Biochemist: The target is the transcriptional regulator MraZ, from Bacteria; the sequence used may be one domain of it. Residues are numbered sequentially along each chain.
Target: MEDNAFTGAYSYNLDEKGRLMLPARLRVALSDTRLVLTCAIESCLWVFPRAQWDRFSSQISARASLFHAPSRAVLRRLIAPAQEVELDRAWRLFIPPSLREYAALEKDCLILGLSHCLEIWDRARYRAYLAESEADFRAGTETLQDLCL
Starting antibody Fv: VH: EVQLQESGPSLVKPSQTLSLTCSVTGDSIAKGEYSWIRKFPGNKLEYMGYIDYDGETGYHPSLKSRISITRDTSKNQYYLQLNSVTTEDTATYYCASLRQGVWGAGTTVTVSS VL: DIVLTQSPATLSVTPGDSVSLSCRASQSVSFALHWYQQKSHESPRLLIKYISNRASGIPSRFSGSGSGTDFTLSINSVETEDFGMYFCQQESEETDTFGGGTKLEIK

Predicted complex (target, then binder):
Amino acid sequence: MEDNAFTGAYSYNLDEKGRLMLPARLRVALSDTRLVLTCAIESCLWVFPRAQWDRFSSQISARASLFHAPSRAVLRRLIAPAQEVELDRAWRLFIPPSLREYAALEKDCLILGLSHCLEIWDRARYRAYLAESEADFRAGTETLQDLCL
Amino acid sequence: EVQLQESGPSLVKPSQTLSLTCSVTGDSIAKGEYSWIRKFPGNKLEYMGYIDYDGETGYHPSLKSRISITRDTSKNQYYLQLNSVTTEDTATYYCASLRQGVWGAGTTVTVSS
Amino acid sequence: DIVLTQSPATLSVTPGDSVSLSCRASQSVSFALHWYQQKSHESPRLLIKYISNRASGIPSRFSGSGSGTDFTLSINSVETEDFGMYFCQQESEETDTFGGGTKLEIK
Repeated sequence: MEDNAFTGAYSYNLDEKGRLMLPARLRVALSDTRLVLTCAIESCLWVFPRAQWDRFSSQISARASLFHAPSRAVLRRLIAPAQEVELDRAWRLFIPPSLREYAALEKDCLILGLSHCLEIWDRARYRAYLAESEADFRAGTETLQDLCL
Repeated sequence: EVQLQESGPSLVKPSQTLSLTCSVTGDSIAKGEYSWIRKFPGNKLEYMGYIDYDGETGYHPSLKSRISITRDTSKNQYYLQLNSVTTEDTATYYCASLRQGVWGAGTTVTVSS
Repeated sequence: DIVLTQSPATLSVTPGDSVSLSCRASQSVSFALHWYQQKSHESPRLLIKYISNRASGIPSRFSGSGSGTDFTLSINSVETEDFGMYFCQQESEETDTFGGGTKLEIK
């Protein structure tokens, strides 16, 4: 990944085979057609380029102890469900059924660029998340009070 | 580590069908695109076609009437059939995952009576 | 069908020289343009993917550039192990095509 290229929010329909079109703007930033999909912390999916996945998963594994229950919960949520898929010639991303179920994806989906990775949300569930997460947003902005524009 | 290995006959008679197998280890053929490429005498490469993660295929237009690419995901193998071969089909045949940059060692097939 | 024309057909150089290999497309190619090296009796080896991204394990003396219809593979300070054939390849929705190749040989 060249330079924190993932930005924007893009609406796409999940097709009958469980595939989503990858936005053209994001395709240029990819150095590889192999992507890793996994469960995110919220009820959505994280999508990593292979190199970023290797970095992310190594850091998690280095910090997680198999003898510590909370660490095992993180591994079972973020690492164990991870699946590698390759974009097809039409630049569609296949989303495995288990991951579609986790994120409760229906036809209308959003792809979000979050600097180091992408997120895939069901559109309706993202709207609900925004409505329910106002307090988290306000708390998060408190750590940014010294930000200079 | 992803590895690909071609197998099949080294000699085929004109008008027969050439059948080759690619065995894949280190990756599932259900996860991406896999291809067949051939190299003619004279070092010219020709892309023959692909099979994608869901079994969708695409073929070079000049071969479309006589080529077939299929797979068996339970064996992690994919196959080339080229019908009605002529001496012009003499080449080294490669299976490859071009997007991963991985090629088989190639198998030379001679079409001769 | 996109035709890729590589030039020169043969390039004779001394180790240590810097060289550029050209690939010209008959119509515009987006970013899916790749470069391969093939030495005698070996399978092709991916050098550069997506115009300018070096494949894993490829020395920094190899670089790629270009856009539209004109693409270049550059080798800065050729080493004896670099002699062999070089191919460009484009990826399209219908099919891929390969260039005719450039032979890099010792002078």
Every structure and every binding effect we discuss is computed by a model, not measured. The first candidate is VH D27Q/R99V with VL E91V. D27 is in CDR-H1, R99 in CDR-H3 and E91 in CDR-L3, and all three lose their charge. How does it compare with the start?

Structural biologist: It ranks lower, so the start remains the running best. In the starting model, VH D27 forms a salt bridge with target R34, though it also sits near the like-charged E84. VH R99 lies against T33 and E86, and its side chain hydrogen-bonds to the backbone of L87. VL E91 is only marginally in touch with R89. With the changes, the model finds no binding mode it trusts. Losing the charge that pairs with R34 may contribute, but three changes came together and none can be blamed alone.

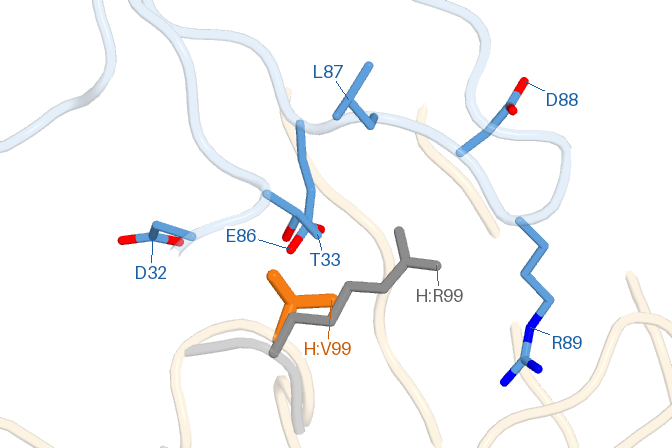
VH R99V laid onto the earlier design's pose, with the old side chain gray, the new one orange and target residues D32, T33, E86, L87, D88 and R89 blue. In every panel, a dashed line is a polar contact in that particular model; the text follows the consensus of the predictions, so the two can differ.

Biochemist: Next is a single change in CDR-L3, VL D96S. It swaps an acid for a small, neutral, polar residue. What happens?

Structural biologist: This change is predicted to destabilize the complex, and the running best stays as it was. VL D96 forms a salt bridge with target R89, and with S96 the model no longer settles on a reliable pose. The likely reason is that serine has no negative charge to offer the arginine. Because nothing else changed, the drop belongs to this position.

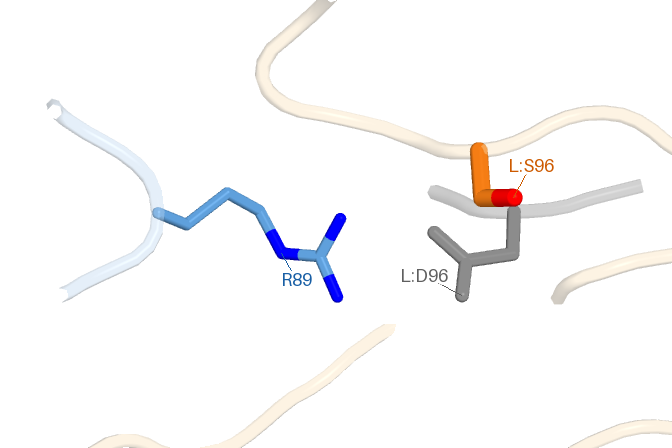
VL D96S, shown with target R89.

Biochemist: The third candidate also touches D96: VH Y53K with VL K49Y/D96N. Y53 is in CDR-H2, and K49 is a framework residue beside CDR-L2. Does asparagine do any better than serine?

Structural biologist: The candidate ranks lower than the running best, which is kept. Before the changes, VH Y53 hydrogen-bonds to target D88 and rests against D88 and F94, while the side chain of VL K49 hydrogen-bonds to the backbone of S31. None of this survives in a pose the model trusts. N96 is as uncharged as S96, so a lost salt bridge with R89 is again a plausible factor. The other two changes could matter as well, and this candidate can't separate them.

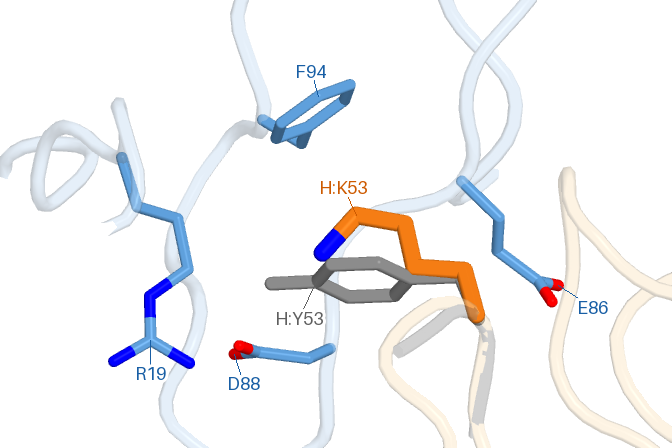
VH Y53K laid onto the earlier design's pose, with target R19, E86, D88 and F94.

Biochemist: Now three changes within CDR-L3: VL S92L/E93I/T95A. Polar side chains give way to hydrophobic ones. Is that tolerated?

Structural biologist: No, the predictions place it below the running best, which doesn't change. All three residues are near target R89. S92 hydrogen-bonds to it through its own backbone, while E93 and T95 have only slight contact with it. After the swap there is no dependable pose. Greasy side chains probably suit the surroundings of a charged arginine poorly, though the share of each change is unknown.

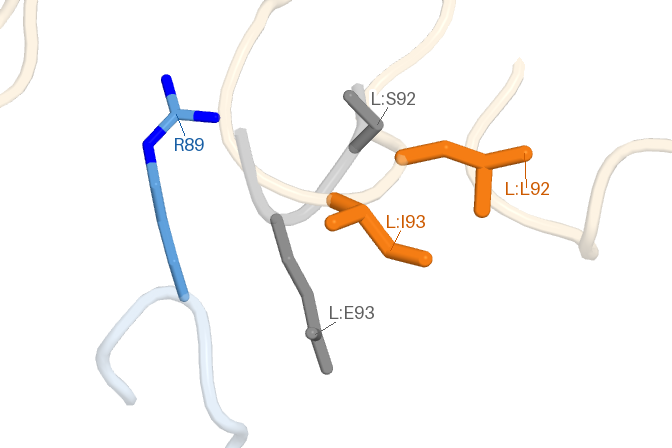
VL S92L and E93I laid onto the earlier design's pose, with target R89.

Biochemist: The next candidate is VH D27E/Y50M. The first change keeps the acid in CDR-H1 but lengthens it; the second replaces an aromatic ring in CDR-H2 with a flexible thioether chain. What do the predictions say?

Structural biologist: They expect weaker binding, and the running best carries on. D27 pairs with target R34 in the running best, and Y50 lies against R89. With E27 and M50, the model gives no pose worth reading in detail. Methionine lacks the flat ring that can stack against an arginine, which may be part of the problem. Whether the longer acid also hurts is left open.

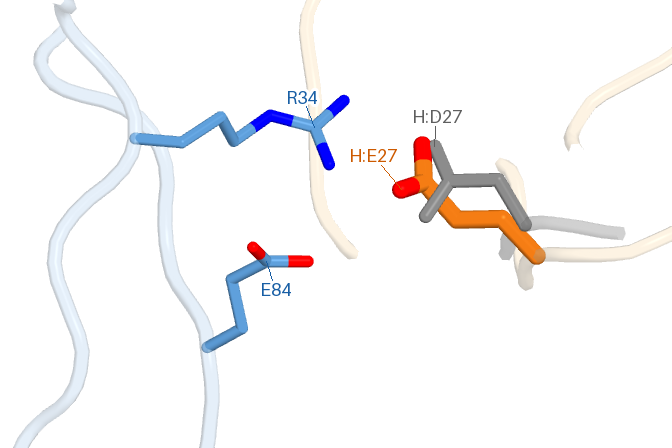
VH D27E laid onto the earlier design's pose, with target R34 and E84.

Biochemist: Back to a single change: VH E33D in CDR-H1. The charge stays, and the side chain is one carbon shorter. Does that matter?

Structural biologist: It does: E33D is predicted to stabilize the complex and becomes the running best. E33 had a salt bridge with target R89 and a backbone hydrogen bond to E86. D33 still lies against R89, but its side chain now hydrogen-bonds to that residue's backbone. The whole pose shifts. VH D52 gains a salt bridge with R92 and VH E56 one with R19, while D27 loses its bridge to R34 and K31 its backbone pairing with E86. The new charge pairs may outweigh the lost ones.

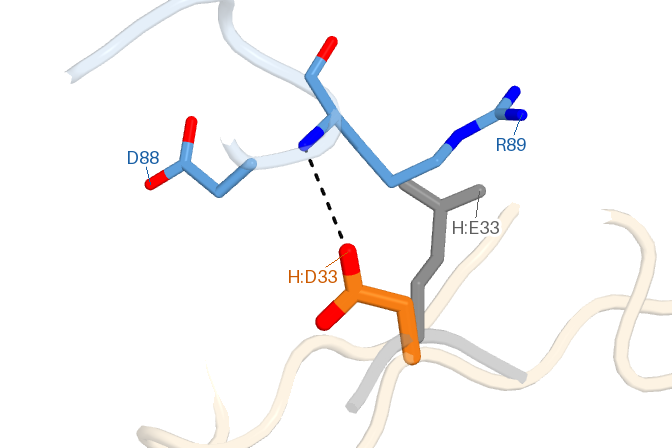
VH E33D, with the old binder laid onto the new pose, and target D88 and R89.

Biochemist: On that new background, take VL A32V in CDR-L1. It adds two methyl groups to a small side chain. What is the effect?

Structural biologist: A large one: the candidate ranks far lower, and the E33D design remains the running best. VL A32 sits directly against target W91, and with V32 the model loses its trusted pose. The added bulk may not fit beside the tryptophan in this arrangement, but that is a guess from size alone.

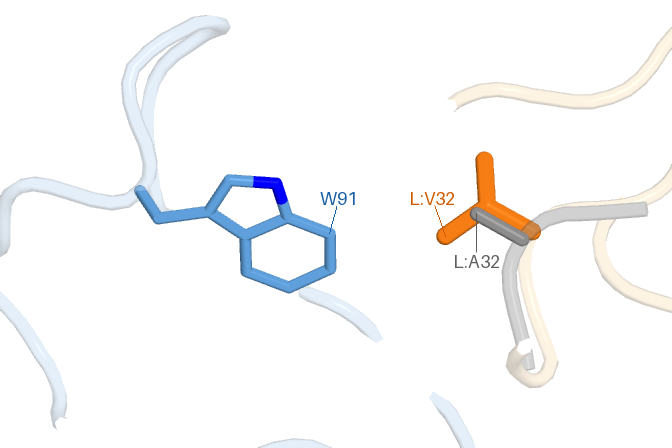
VL A32V, with target W91.

Biochemist: Then VH D33E/R99K. The first restores the starting residue at 33; the second swaps one positive side chain for another in CDR-H3. Where does it land?

Structural biologist: Far below the running best, which is unchanged. In that design, D33 holds the backbone of target R89, and R99 makes a salt bridge with E86 and hydrogen bonds to the backbones of L87 and D88. The combined candidate has no convincing pose. Both changes keep their charge, so charge alone doesn't explain the drop, and the contacts offer no clear answer.

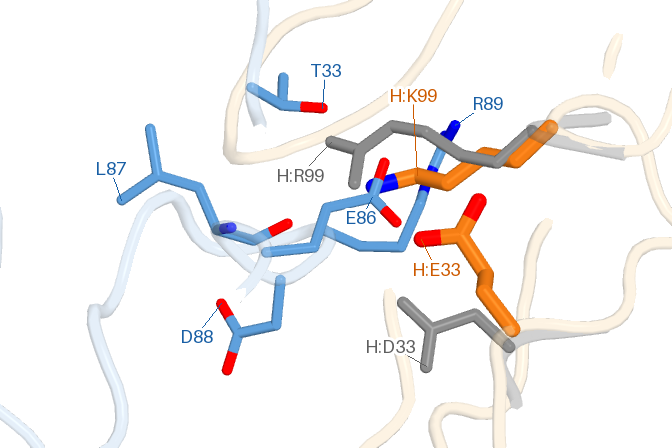
VH R99K and D33E laid onto the earlier design's pose, with target T33, E86, L87, D88 and R89.

Biochemist: D33E returns in other company: VH K31I/D33E with VL S92N. Position 31 goes from charged to hydrophobic, and 92 stays polar. Does the outcome differ?

Structural biologist: Yes, this one ranks higher and is the new running best. K31 had no steady contact in the previous pose; I31 now lies against target R34 and E84, and its backbone pairs with that of E86. E33 regains its salt bridge with R89 and its backbone hydrogen bond to E86, and N92 hydrogen-bonds to R89 through its backbone. The pose shifts again: D27 recovers its bridge to R34, while D52 gives up the one with R92. A neutral side chain at 31 may help by not placing a second positive charge beside R34, but the gain belongs to the set.

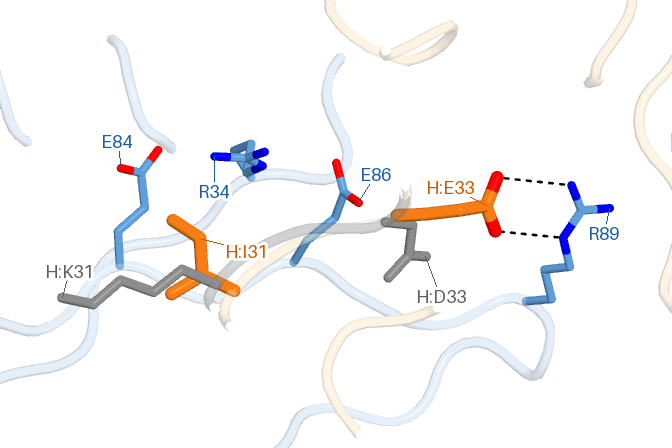
VH D33E and K31I, with the old binder laid onto the new pose, and target R34, E84, E86 and R89.

Biochemist: The next candidate is VH Y53I with VL E94P/D96V. It trades an aromatic ring and two acids for nonpolar residues. How does it fare?

Structural biologist: It is predicted to destabilize the complex strongly, so the running best stands. Y53 rests on target F94, E94 is at the edge of R89, and D96 has its salt bridge with R89. The changed version yields no reliable pose. Valine, like serine and asparagine before it, can't supply the charge that D96 gives R89, which probably counts here. The effects of I53 and P94 can't be split out.

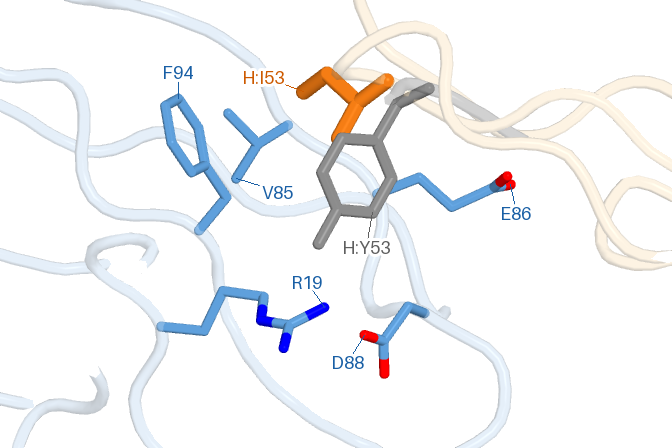
VH Y53I, with target R19, V85, E86, D88 and F94.

Biochemist: R99K comes back, this time with VL A55V in CDR-L2. What now?

Structural biologist: Now the candidate ranks higher and becomes the running best. R99 had a salt bridge with target E86 and a hydrogen bond to the backbone of L87, but it also sat close to the like-charged R89. K99 keeps only its place against E86, and neither A55 nor V55 has a steady contact with the target. Relief from the crowding near R89 might help, yet on paper contacts are lost, so the gain isn't well explained.

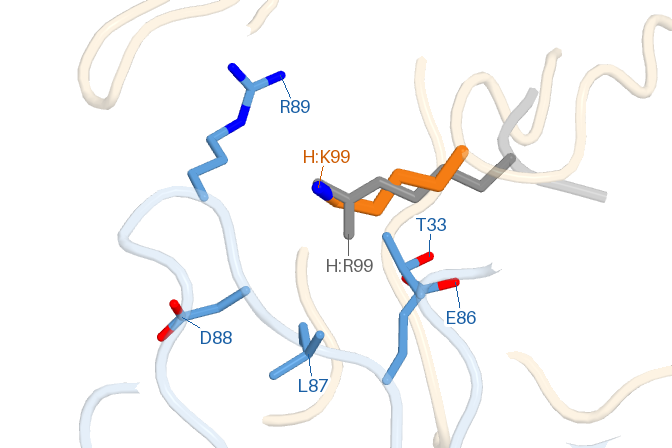
VH R99K, with target T33, E86, L87, D88 and R89.

Biochemist: A32V also reappears, paired with a CDR-L3 change: VL A32V/E91S. Is the valine still a problem?

Structural biologist: Not in this setting: the pair is predicted to stabilize the complex, and it is carried forward as the running best. In the current pose A32 no longer meets target W91, and V32 only grazes it. S91 hydrogen-bonds to R89, where E91 had little contact, and VH K99 regains a hydrogen bond to the backbone of L87. One drawback is that VH D52 now sits near the like-charged E86. The small polar serine may account for some of the gain, though the two changes weren't tested apart.

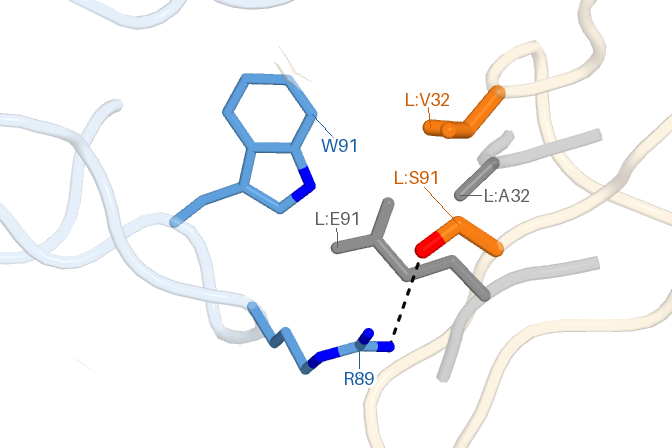
VL E91S and A32V, with target R89 and W91.

Biochemist: Now a lone change in CDR-H1, VH A30T, which adds a hydroxyl and a methyl. Any effect?

Structural biologist: Essentially none; it ranks level with the running best, which is retained. Neither A30 nor T30 has a steady contact with the target, which fits the flat result.

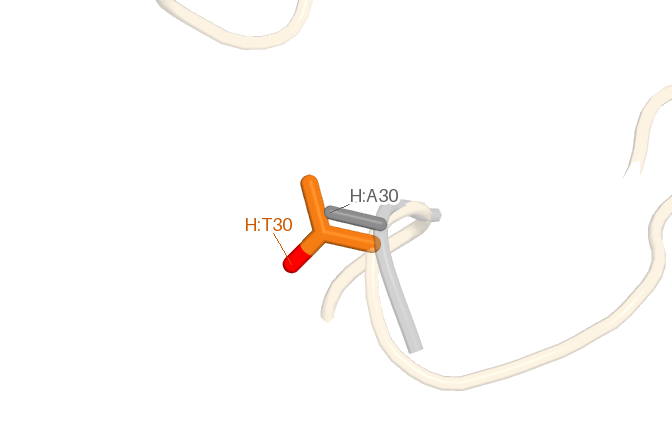
VH A30T, with no target residue close enough to be drawn.

Biochemist: Next, VH D27A/Y50L. Both positions have been changed before, but here the acid is removed and the ring becomes a branched aliphatic chain. The result?

Structural biologist: Much worse: it ranks far below the running best, which holds. D27 bridges to target R34 and Y50 lies on R89, and the model has no trusted pose once both are replaced. Alanine has no charge to pair with R34, a likely contributor, but the two losses can't be weighed separately.

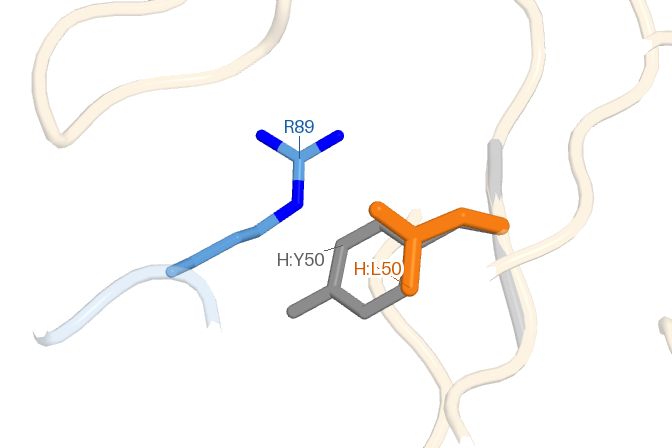
VH Y50L laid onto the earlier design's pose, with target R89.

Biochemist: And VH G32A/Q100R with VL F31N? That touches CDR-H1, CDR-H3 and CDR-L1.

Structural biologist: This candidate is strongly destabilizing by prediction, and the running best is again kept. Here the pose can be read. VL F31 lies against target R27, V28 and W91, whereas N31 only skims R27 and W91. VH R100 still rests on R34, as Q100 did, but brings a like charge, and VH I31 loses its hold on R34. Repulsion between the two arginines is one probable cause, with the shares of the three changes unresolved.

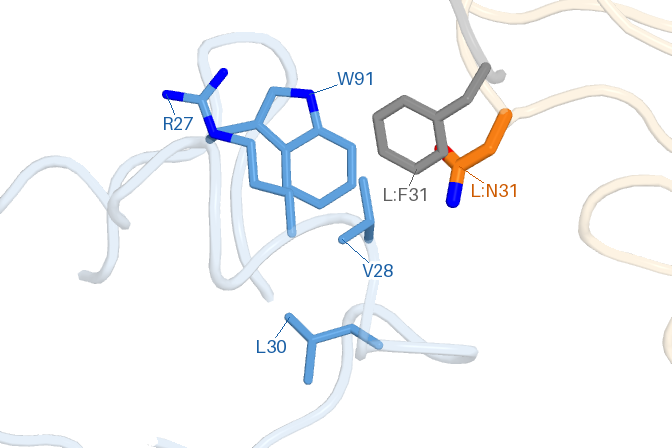
VL F31N, with target R27, V28, L30 and W91.

Biochemist: So which design is the overall best, and what does it teach?

Structural biologist: It is the one reached with VL A32V/E91S, and it is predicted to be far better than the start. It carries VH K31I/R99K and VL A32V/A55V/E91S/S92N, while VH 33 is back to its original glutamate.
Final design: VH: EVQLQESGPSLVKPSQTLSLTCSVTGDSIAIGEYSWIRKFPGNKLEYMGYIDYDGETGYHPSLKSRISITRDTSKNQYYLQLNSVTTEDTATYYCASLKQGVWGAGTTVTVSS VL: DIVLTQSPATLSVTPGDSVSLSCRASQSVSFVLHWYQQKSHESPRLLIKYISNRVSGIPSRFSGSGSGTDFTLSINSVETEDFGMYFCQQSNEETDTFGGGTKLEIK

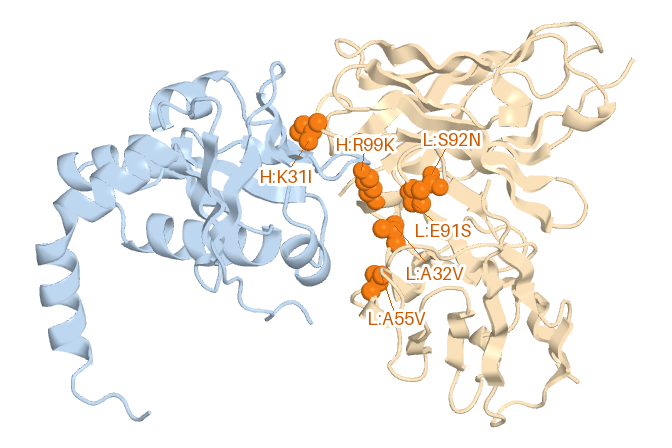
The whole final complex, target pale blue and binder pale orange, with the side chains that differ from the start as orange spheres.

Biochemist: What, then, does this target want from a binder?

Structural biologist: Above all, the predictions favor meeting target R89 with acids, an aromatic ring and small polar groups. VL D96 is the clearest case: serine alone lowers the ranking, and asparagine and valine appear only in candidates that fall. VH E33 also pairs with R89, but aspartate was better in one background, so an acid matters more surely than its length. VH Y50 lies on R89, and both aliphatic replacements came in losing pairs. At VL 91 and 92, serine and asparagine appear in gains, and hydrophobic residues only in losses.

Around R34, the predictions favor an acid at VH D27, a neutral side chain at VH 31 and no added positive charge at VH 100. Even glutamate at 27 came in a losing pair, so aspartate is the safer choice. Aromatic residues suit VL F31, near R27, V28 and W91, and VH Y53, near F94, although their replacements were never tested alone.

Two positions depend on their surroundings. VH R99K and VL A32V each fell far in one background and joined a gain in another, so a change that fails once may deserve a second look after the pose has moved.